Nanobody variants against a Corynebacterium RusA superfamily protein

The site on this target, a crossover junction endodeoxyribonuclease of the RusA superfamily from Corynebacterium, poses a problem of mixed chemistry. Across helix, strands and loops, nonpolar side chains lie among acidic and basic ones, so a binder must cover greasy surface without stranding charges away from water.

Target sequence: MTTWTMPLSYDKPPLTLNSRMHWAAKAKTVAAIRHEAATRARSMGIGAQDYITVQLHYRPRDRRIRDRSNLLGTQKPLLDGLVDAGVVPDDDDRYVDEHMPKIHPPSPEGPALWLTITIGDTP

Starting nanobody (VHH): QWQLVESGGGLVQAGGSLRLSCTASGFTVSKNITGWYRQTAGNEREWVAFISGSGGTVYADSVKGRFTISRDNAKNTVYLQMNSLKPEDTAVYYCAAFHSYIYDMSWGQGTPVTVSS

Folding the sequences together gives this model.
Amino acid sequence: MTTWTMPLSYDKPPLTLNSRMHWAAKAKTVAAIRHEAATRARSMGIGAQDYITVQLHYRPRDRRIRDRSNLLGTQKPLLDGLVDAGVVPDDDDRYVDEHMPKIHPPSPEGPALWLTITIGDTP
Amino acid sequence: QWQLVESGGGLVQAGGSLRLSCTASGFTVSKNITGWYRQTAGNEREWVAFISGSGGTVYADSVKGRFTISRDNAKNTVYLQMNSLKPEDTAVYYCAAFHSYIYDMSWGQGTPVTVSS
Repeated sequence: MTTWTMPLSYDKPPLTLNSRMHWAAKAKTVAAIRHEAATRARSMGIGAQDYITVQLHYRPRDRRIRDRSNLLGTQKPLLDGLVDAGVVPDDDDRYVDEHMPKIHPPSPEGPALWLTITIGDTP
Repeated sequence: QWQLVESGGGLVQAGGSLRLSCTASGFTVSKNITGWYRQTAGNEREWVAFISGSGGTVYADSVKGRFTISRDNAKNTVYLQMNSLKPEDTAVYYCAAFHSYIYDMSWGQGTPVTVSS
């Protein structure tokens, strides 16, 4: 079982489900997230896969209470970018198991945001 | 033109240590994501660690606690300190940079590490 780790350009999620930005700024942000994922997937050489499991990982700077489901606002455009890169043909249950985003405890190692993409059969 | 040059690989006994270096040219390591991957014969490249532009570090579970990624911004160099080495750490180690604006990757040439039992 192979797991790819895609580091992301942000220290925190650029978009959450509860974001209150103007629709045009939101669309631009979605496009940027999607473009980063597609470009990184291609240049990392992930290649076409039969089935993947994806999970967004966030290590925040502080211990504020956060709702992990709001991170789906970033995870969904990332998955769309994997589809754009041809990693899978589409993002439905035939090809993708989408795990709930994980929020890690803060650490002296600093804040970080990354996507894991696990290759292989799933239940 | 982005270039990455690895050094510091070699043969070491299990339990030993090595320090890998990756010197970048054409870009600034403090403004980009830099990391280490490794590859064994017949397998795909495996992620080991990355350091973000802001200095946040992330490690694969298999190396956490044994390996430390760091950088020297004045030398434009990223390091991987590998302690408590095991035979399963035997691989060719690649430095990688993730561009911040165009999002492409650049790879180094690789430096082989052999850990003998």

Residues are numbered sequentially along each chain, not by an antibody scheme. All structures and outcomes here are computed predictions, plausible but untested by measurement. The starting design, which has no reliably predicted binding position, is the first lead.

1. It seems that the M105Q variant is predicted to bind less strongly than the current lead. This CDR3 edit trades a flexible, nonpolar thioether for a polar amide. Neither design can be placed reliably on the target, so contacts cannot explain the difference. M105 stays.

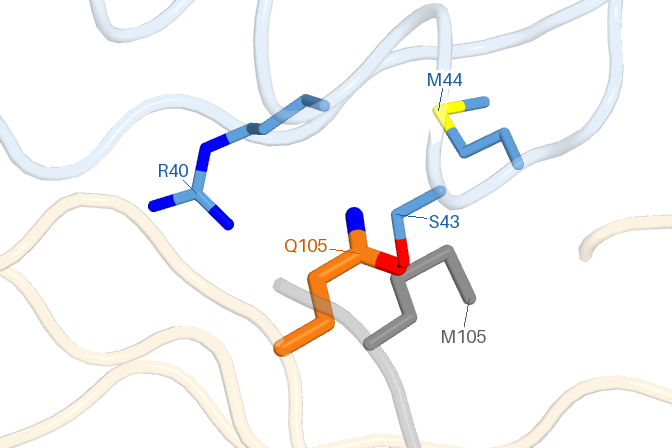
M105Q near target R40, S43 and M44, with the old side chain in gray, the new one in orange and target residues in blue. Throughout, dashed lines are the polar contacts of just the one model drawn; the text follows the consensus of the predictions, so the two can differ.

2. There is reason to expect that Y103V makes binding weaker. A large aromatic side chain in CDR3 becomes a short, branched one. Lost surface for packing may be the cause, but again neither design has a dependable placement against which to check this. Y103 stays.

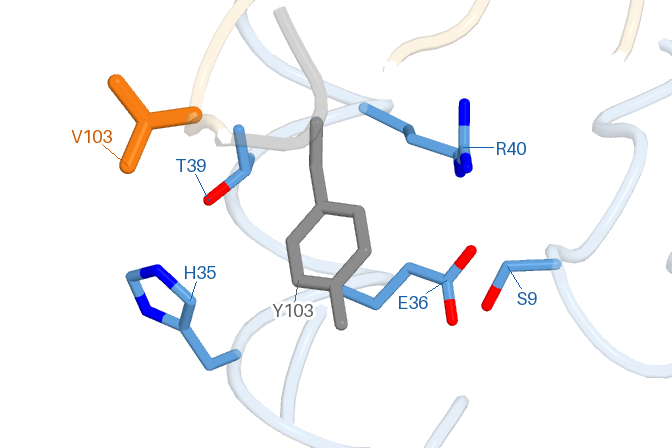
Y103V with target S9, H35, E36, T39 and R40.

3. Consider S52T/G53K, both in CDR2. Predicted affinity rises greatly over the current lead. The nanobody now takes a defined position, with T52 resting against target A112 and K53 just grazing target S9. Threonine adds a methyl group and replacing glycine restricts the backbone, so the pair may steady the loop, although neither edit can be credited alone. This variant becomes the current lead.

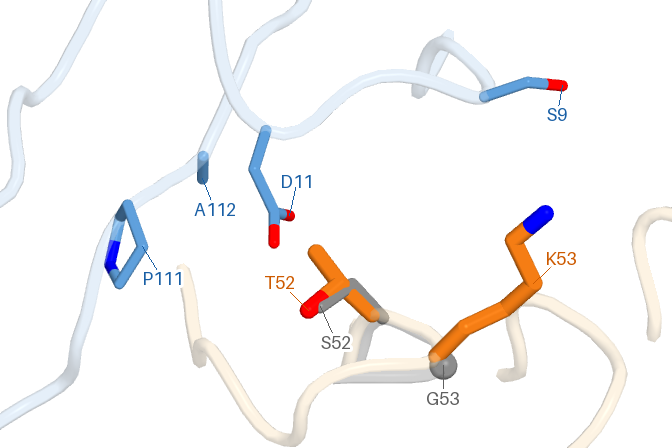
S52T/G53K with target S9, D11, P111 and A112.

4. The T52I/I102H variant is predicted to bind less strongly than the current lead. In CDR2, I52 meets target A112 as threonine does, and in CDR3, H102 only brushes target T39, as isoleucine does. The visible change is nearby, where binder S54 loses its hydrogen bond to target D11. That loss may account for the decline. Neither edit is kept.

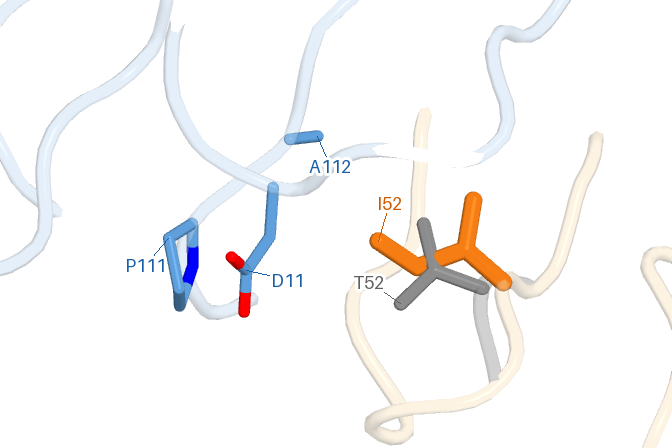
T52I with target D11, P111 and A112.

5. S54G is expected to weaken binding. The serine in CDR2 hydrogen-bonds to target D11, whereas glycine makes no lasting contact. A hydroxyl is a good partner for a carboxylate, and this single edit suggests that the bond is useful, though added loop flexibility could also contribute. S54 stays.

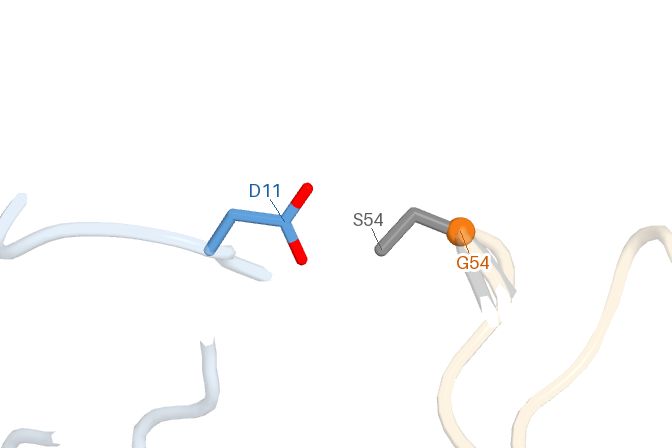
S54G beside target D11.

6. Consider T52I alone. Modelled affinity falls far below that of the current lead. Where T52 sits against target A112, the isoleucine variant has no well-defined placement at all. The position probably favors threonine's smaller size or its hydroxyl. Contacts do not explain why the same edit does less harm alongside I102H in variant 4. T52 stays.

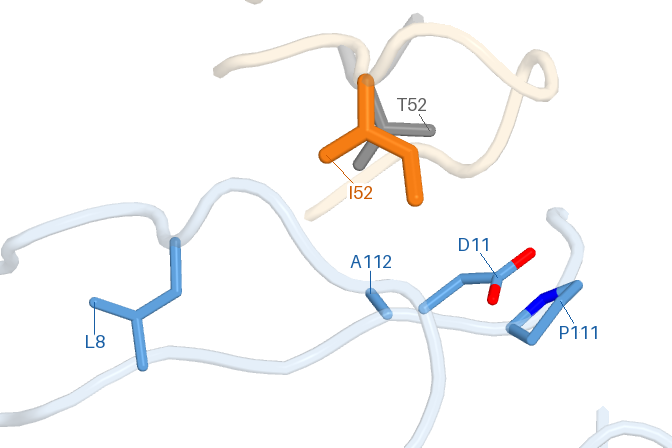
T52I with target L8, D11, P111 and A112.

7. The G56L/Y59K variant seems, by prediction, to bind far less strongly than the current lead. In the lead's CDR2, G56 skims target E109, G110 and P111, and Y59 lies against E109. With both replaced, the binding position becomes uncertain. Leucine may crowd the target loop or disfavor a turn that glycine permits, but the two edits are not separated here. Both are dropped.

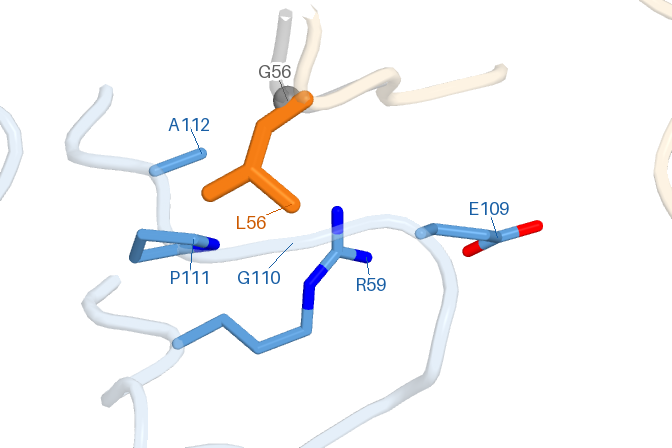
G56L, with the variant laid onto the earlier design's pose, near target R59 and E109 to A112.

8. There is reason to expect that M105Y makes binding much weaker. In the current lead, this CDR3 methionine nestles against helix residues S43 and M44 of the target and makes a backbone hydrogen bond to S43. With tyrosine, no reliable complex emerges. Together with variant 1, this suggests a need for a side chain that is both nonpolar and pliable. M105 stays.

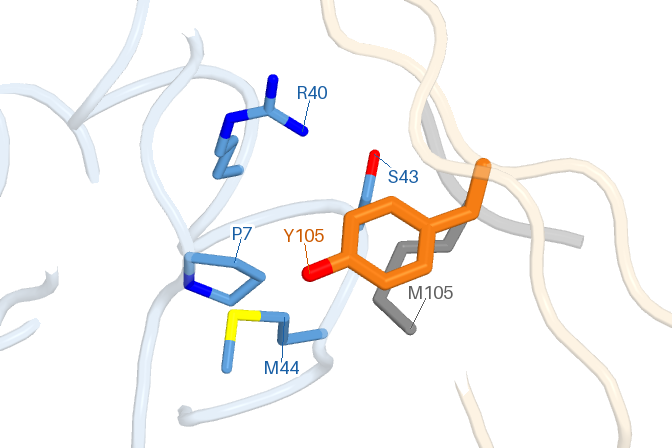
M105Y with target P7, R40, S43 and M44.

9. Consider Y59G. Relative to the current lead, predicted affinity is about unchanged. The CDR2 tyrosine leans on target E109, and glycine gives up that contact, so the ring apparently adds little on balance. This hints that G56L is the larger problem in variant 7, although lysine at 59 could carry its own penalty. The lead keeps Y59.

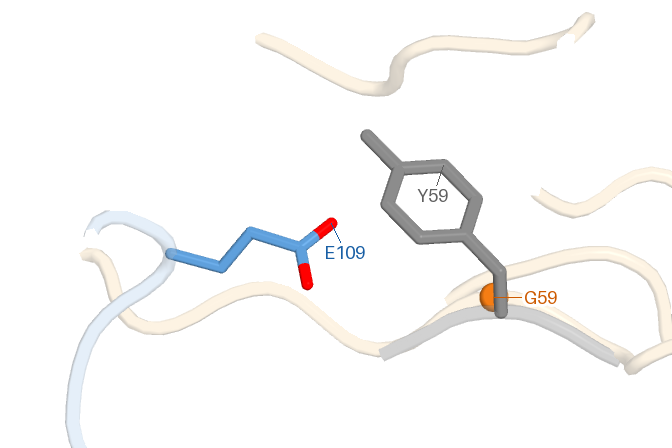
Y59G beside target E109.

10. The T57R variant is predicted to bind far more strongly than the current lead. This CDR2 position already makes a backbone hydrogen bond to target R59 and a backbone-to-backbone one with target E109. Arginine preserves both, lies along E109 and forms a salt bridge with it. The gain likely comes from placing a long, positive side chain where the backbone is already held beside an acid. This variant becomes the current lead, carrying S52T/G53K/T57R.

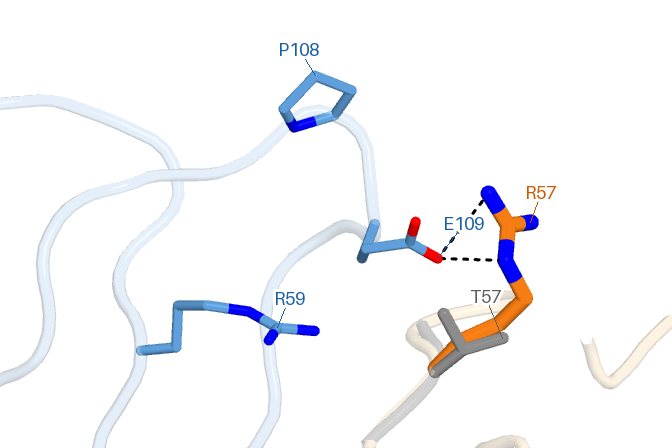
T57R with target R59, P108 and E109.

11. R57Y is expected to make binding much weaker. Tyrosine retains both backbone hydrogen bonds and still presses against target E109, but it cannot form the salt bridge. A new contact between binder E44 and target W4 does not compensate. The comparison points to charge, more than bulk, as the value of R57, which stays.

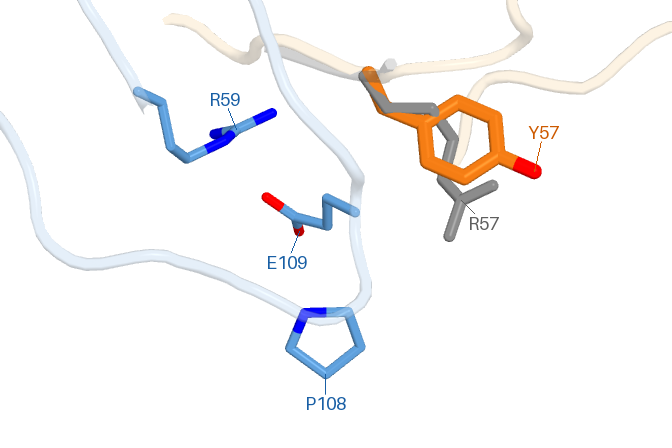
R57Y with target R59, P108 and E109.

12. Consider V58T, in CDR2. Computed affinity drops sharply from the current lead. Threonine keeps valine's contact with target W114 and adds a hydrogen bond to target R59, while binder M105 loses its backbone bond to target S43. The two side chains have nearly the same shape, so the cost may lie in putting a hydroxyl against the indole ring, or in a small disturbance that reaches CDR3. V58 stays.

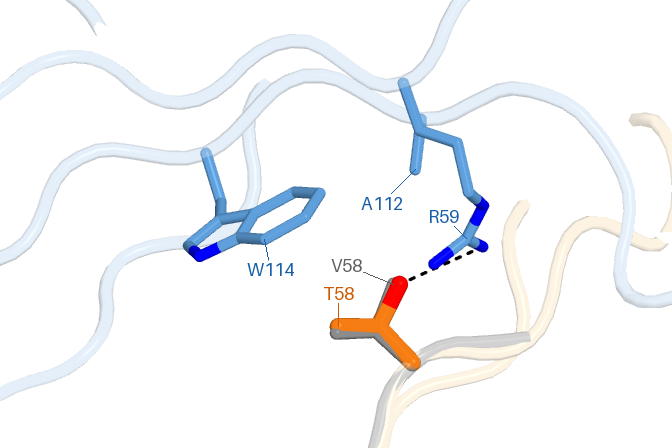
V58T with target R59, A112 and W114.

13. In the model, the F50I/R57M variant seems to bind far less strongly than the current lead. In CDR2, F50 spans target T5, P7 and W114, whereas isoleucine reaches only P7. M57 retains the backbone bonds and the contact with target E109 but lacks the salt bridge. The bond from binder M105 to target S43 also disappears. Lost aromatic coverage and lost charge plausibly both matter, in unknown shares. Neither edit is kept.

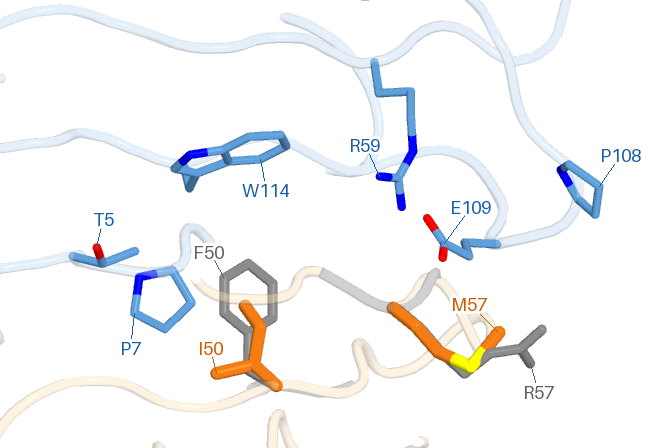
F50I/R57M with target T5, P7, R59, P108, E109 and W114.

14. There is reason to expect that I33F weakens binding greatly. This CDR1 isoleucine fits against target P7 and L8, and with phenylalanine the nanobody can no longer be placed with confidence. Both side chains are hydrophobic, so the likely difficulty is the size and shape of the ring. I33 stays.

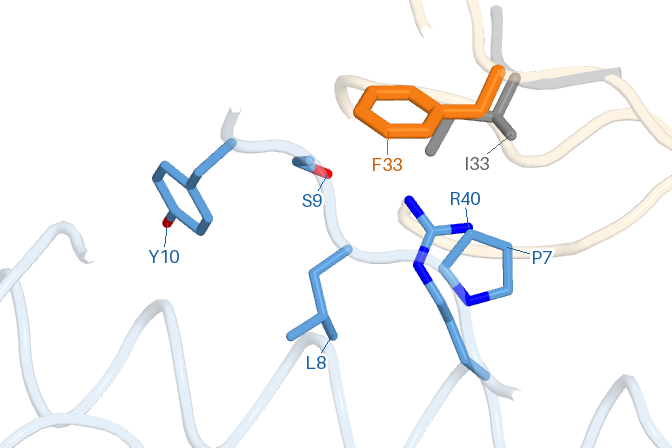
I33F with target P7, L8, S9, Y10 and R40.

15. Consider V58Y/I102T. Predicted affinity is far lower than for the current lead. Y58 reaches target A112 as well as W114, and T102 lightly touches target H35 as well as T39. However, the nanobody shifts, binder F50 loses contact with target W114, and binder H99 loses its backbone hydrogen bond to target R40. The larger ring at 58 may push the binder out of place, though a role for I102T cannot be excluded. Both edits are dropped.

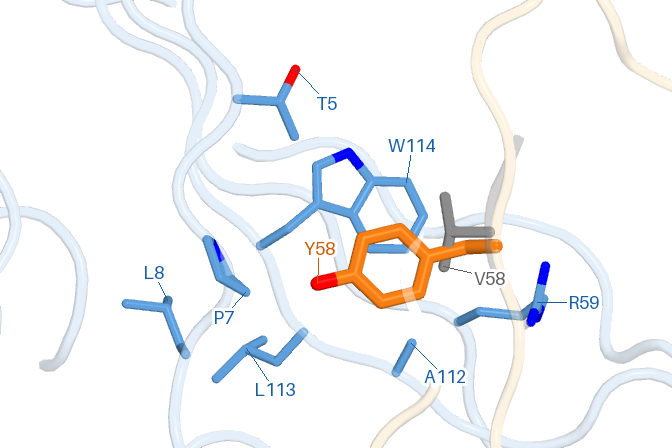
V58Y with target T5, P7, L8, R59 and A112 to W114.

16. The T52I/G56R variant is predicted to bind far less strongly than the current lead. In the lead, T52 now only grazes target D11, P111 and A112, and G56 skims target E109 to P111. The variant docks differently: I52 lies against target E98, while R56 forms a salt bridge with target D97 and both touches and hydrogen-bonds to target H99. These contacts come at the expense of the original arrangement, perhaps because the enlarged CDR2 no longer fits there. Neither edit is kept.

The best design overall is variant 10, which carries S52T/G53K/T57R. Its interface is modelled with confidence, and it is predicted to bind far more strongly than the start.

Final sequence: QWQLVESGGGLVQAGGSLRLSCTASGFTVSKNITGWYRQTAGNEREWVAFITKSGGRVYADSVKGRFTISRDNAKNTVYLQMNSLKPEDTAVYYCAAFHSYIYDMSWGQGTPVTVSS

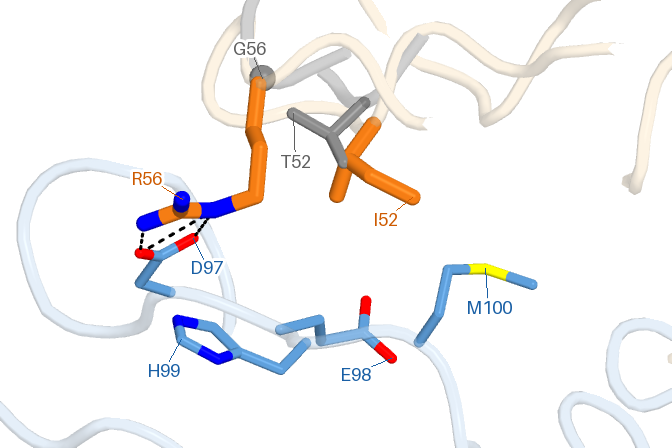
T52I/G56R, with the old binder laid onto the new pose, near target D97, E98, H99 and M100.



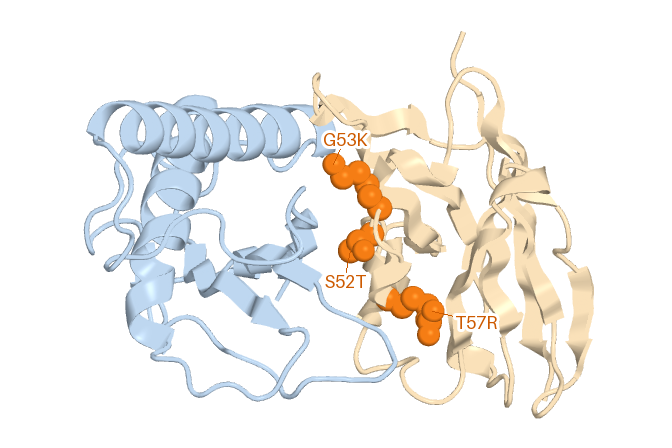
The whole final complex, with the target in pale blue, the binder in pale orange and side chains that differ from the start as orange spheres.

The predictions favor a binder with a closely fitted nonpolar center. Binder I33, framework W47, F50 and V58 together cover target T5, P7, L8 and W114, with branched aliphatic side chains preferred at 33 and 58 and probably an aromatic ring at 50. CDR3 holds the target helix: F98 contacts R40 and M44 as well as P7, Y103 lies across H35, E36, T39 and R40, and a flexible, nonpolar M105 meets S43 and M44. Backbone hydrogen bonds from binder H99, Y103 and M105 support this packing.

In CDR2, the predictions favor arginine at 57 to pair with target E109, serine at 54 to bond with target D11, and the T52/K53 pair, while the ring at binder position 59 appears dispensable. They disfavor isoleucine at 52, aromatic rings at 33 or 105, polar replacements at 58 or 105, valine at 103 and an uncharged residue at 57. Glycine is the safer choice at 56, although larger residues there appear only alongside other edits. On this target, an added contact is not expected to help if it disturbs the fit elsewhere.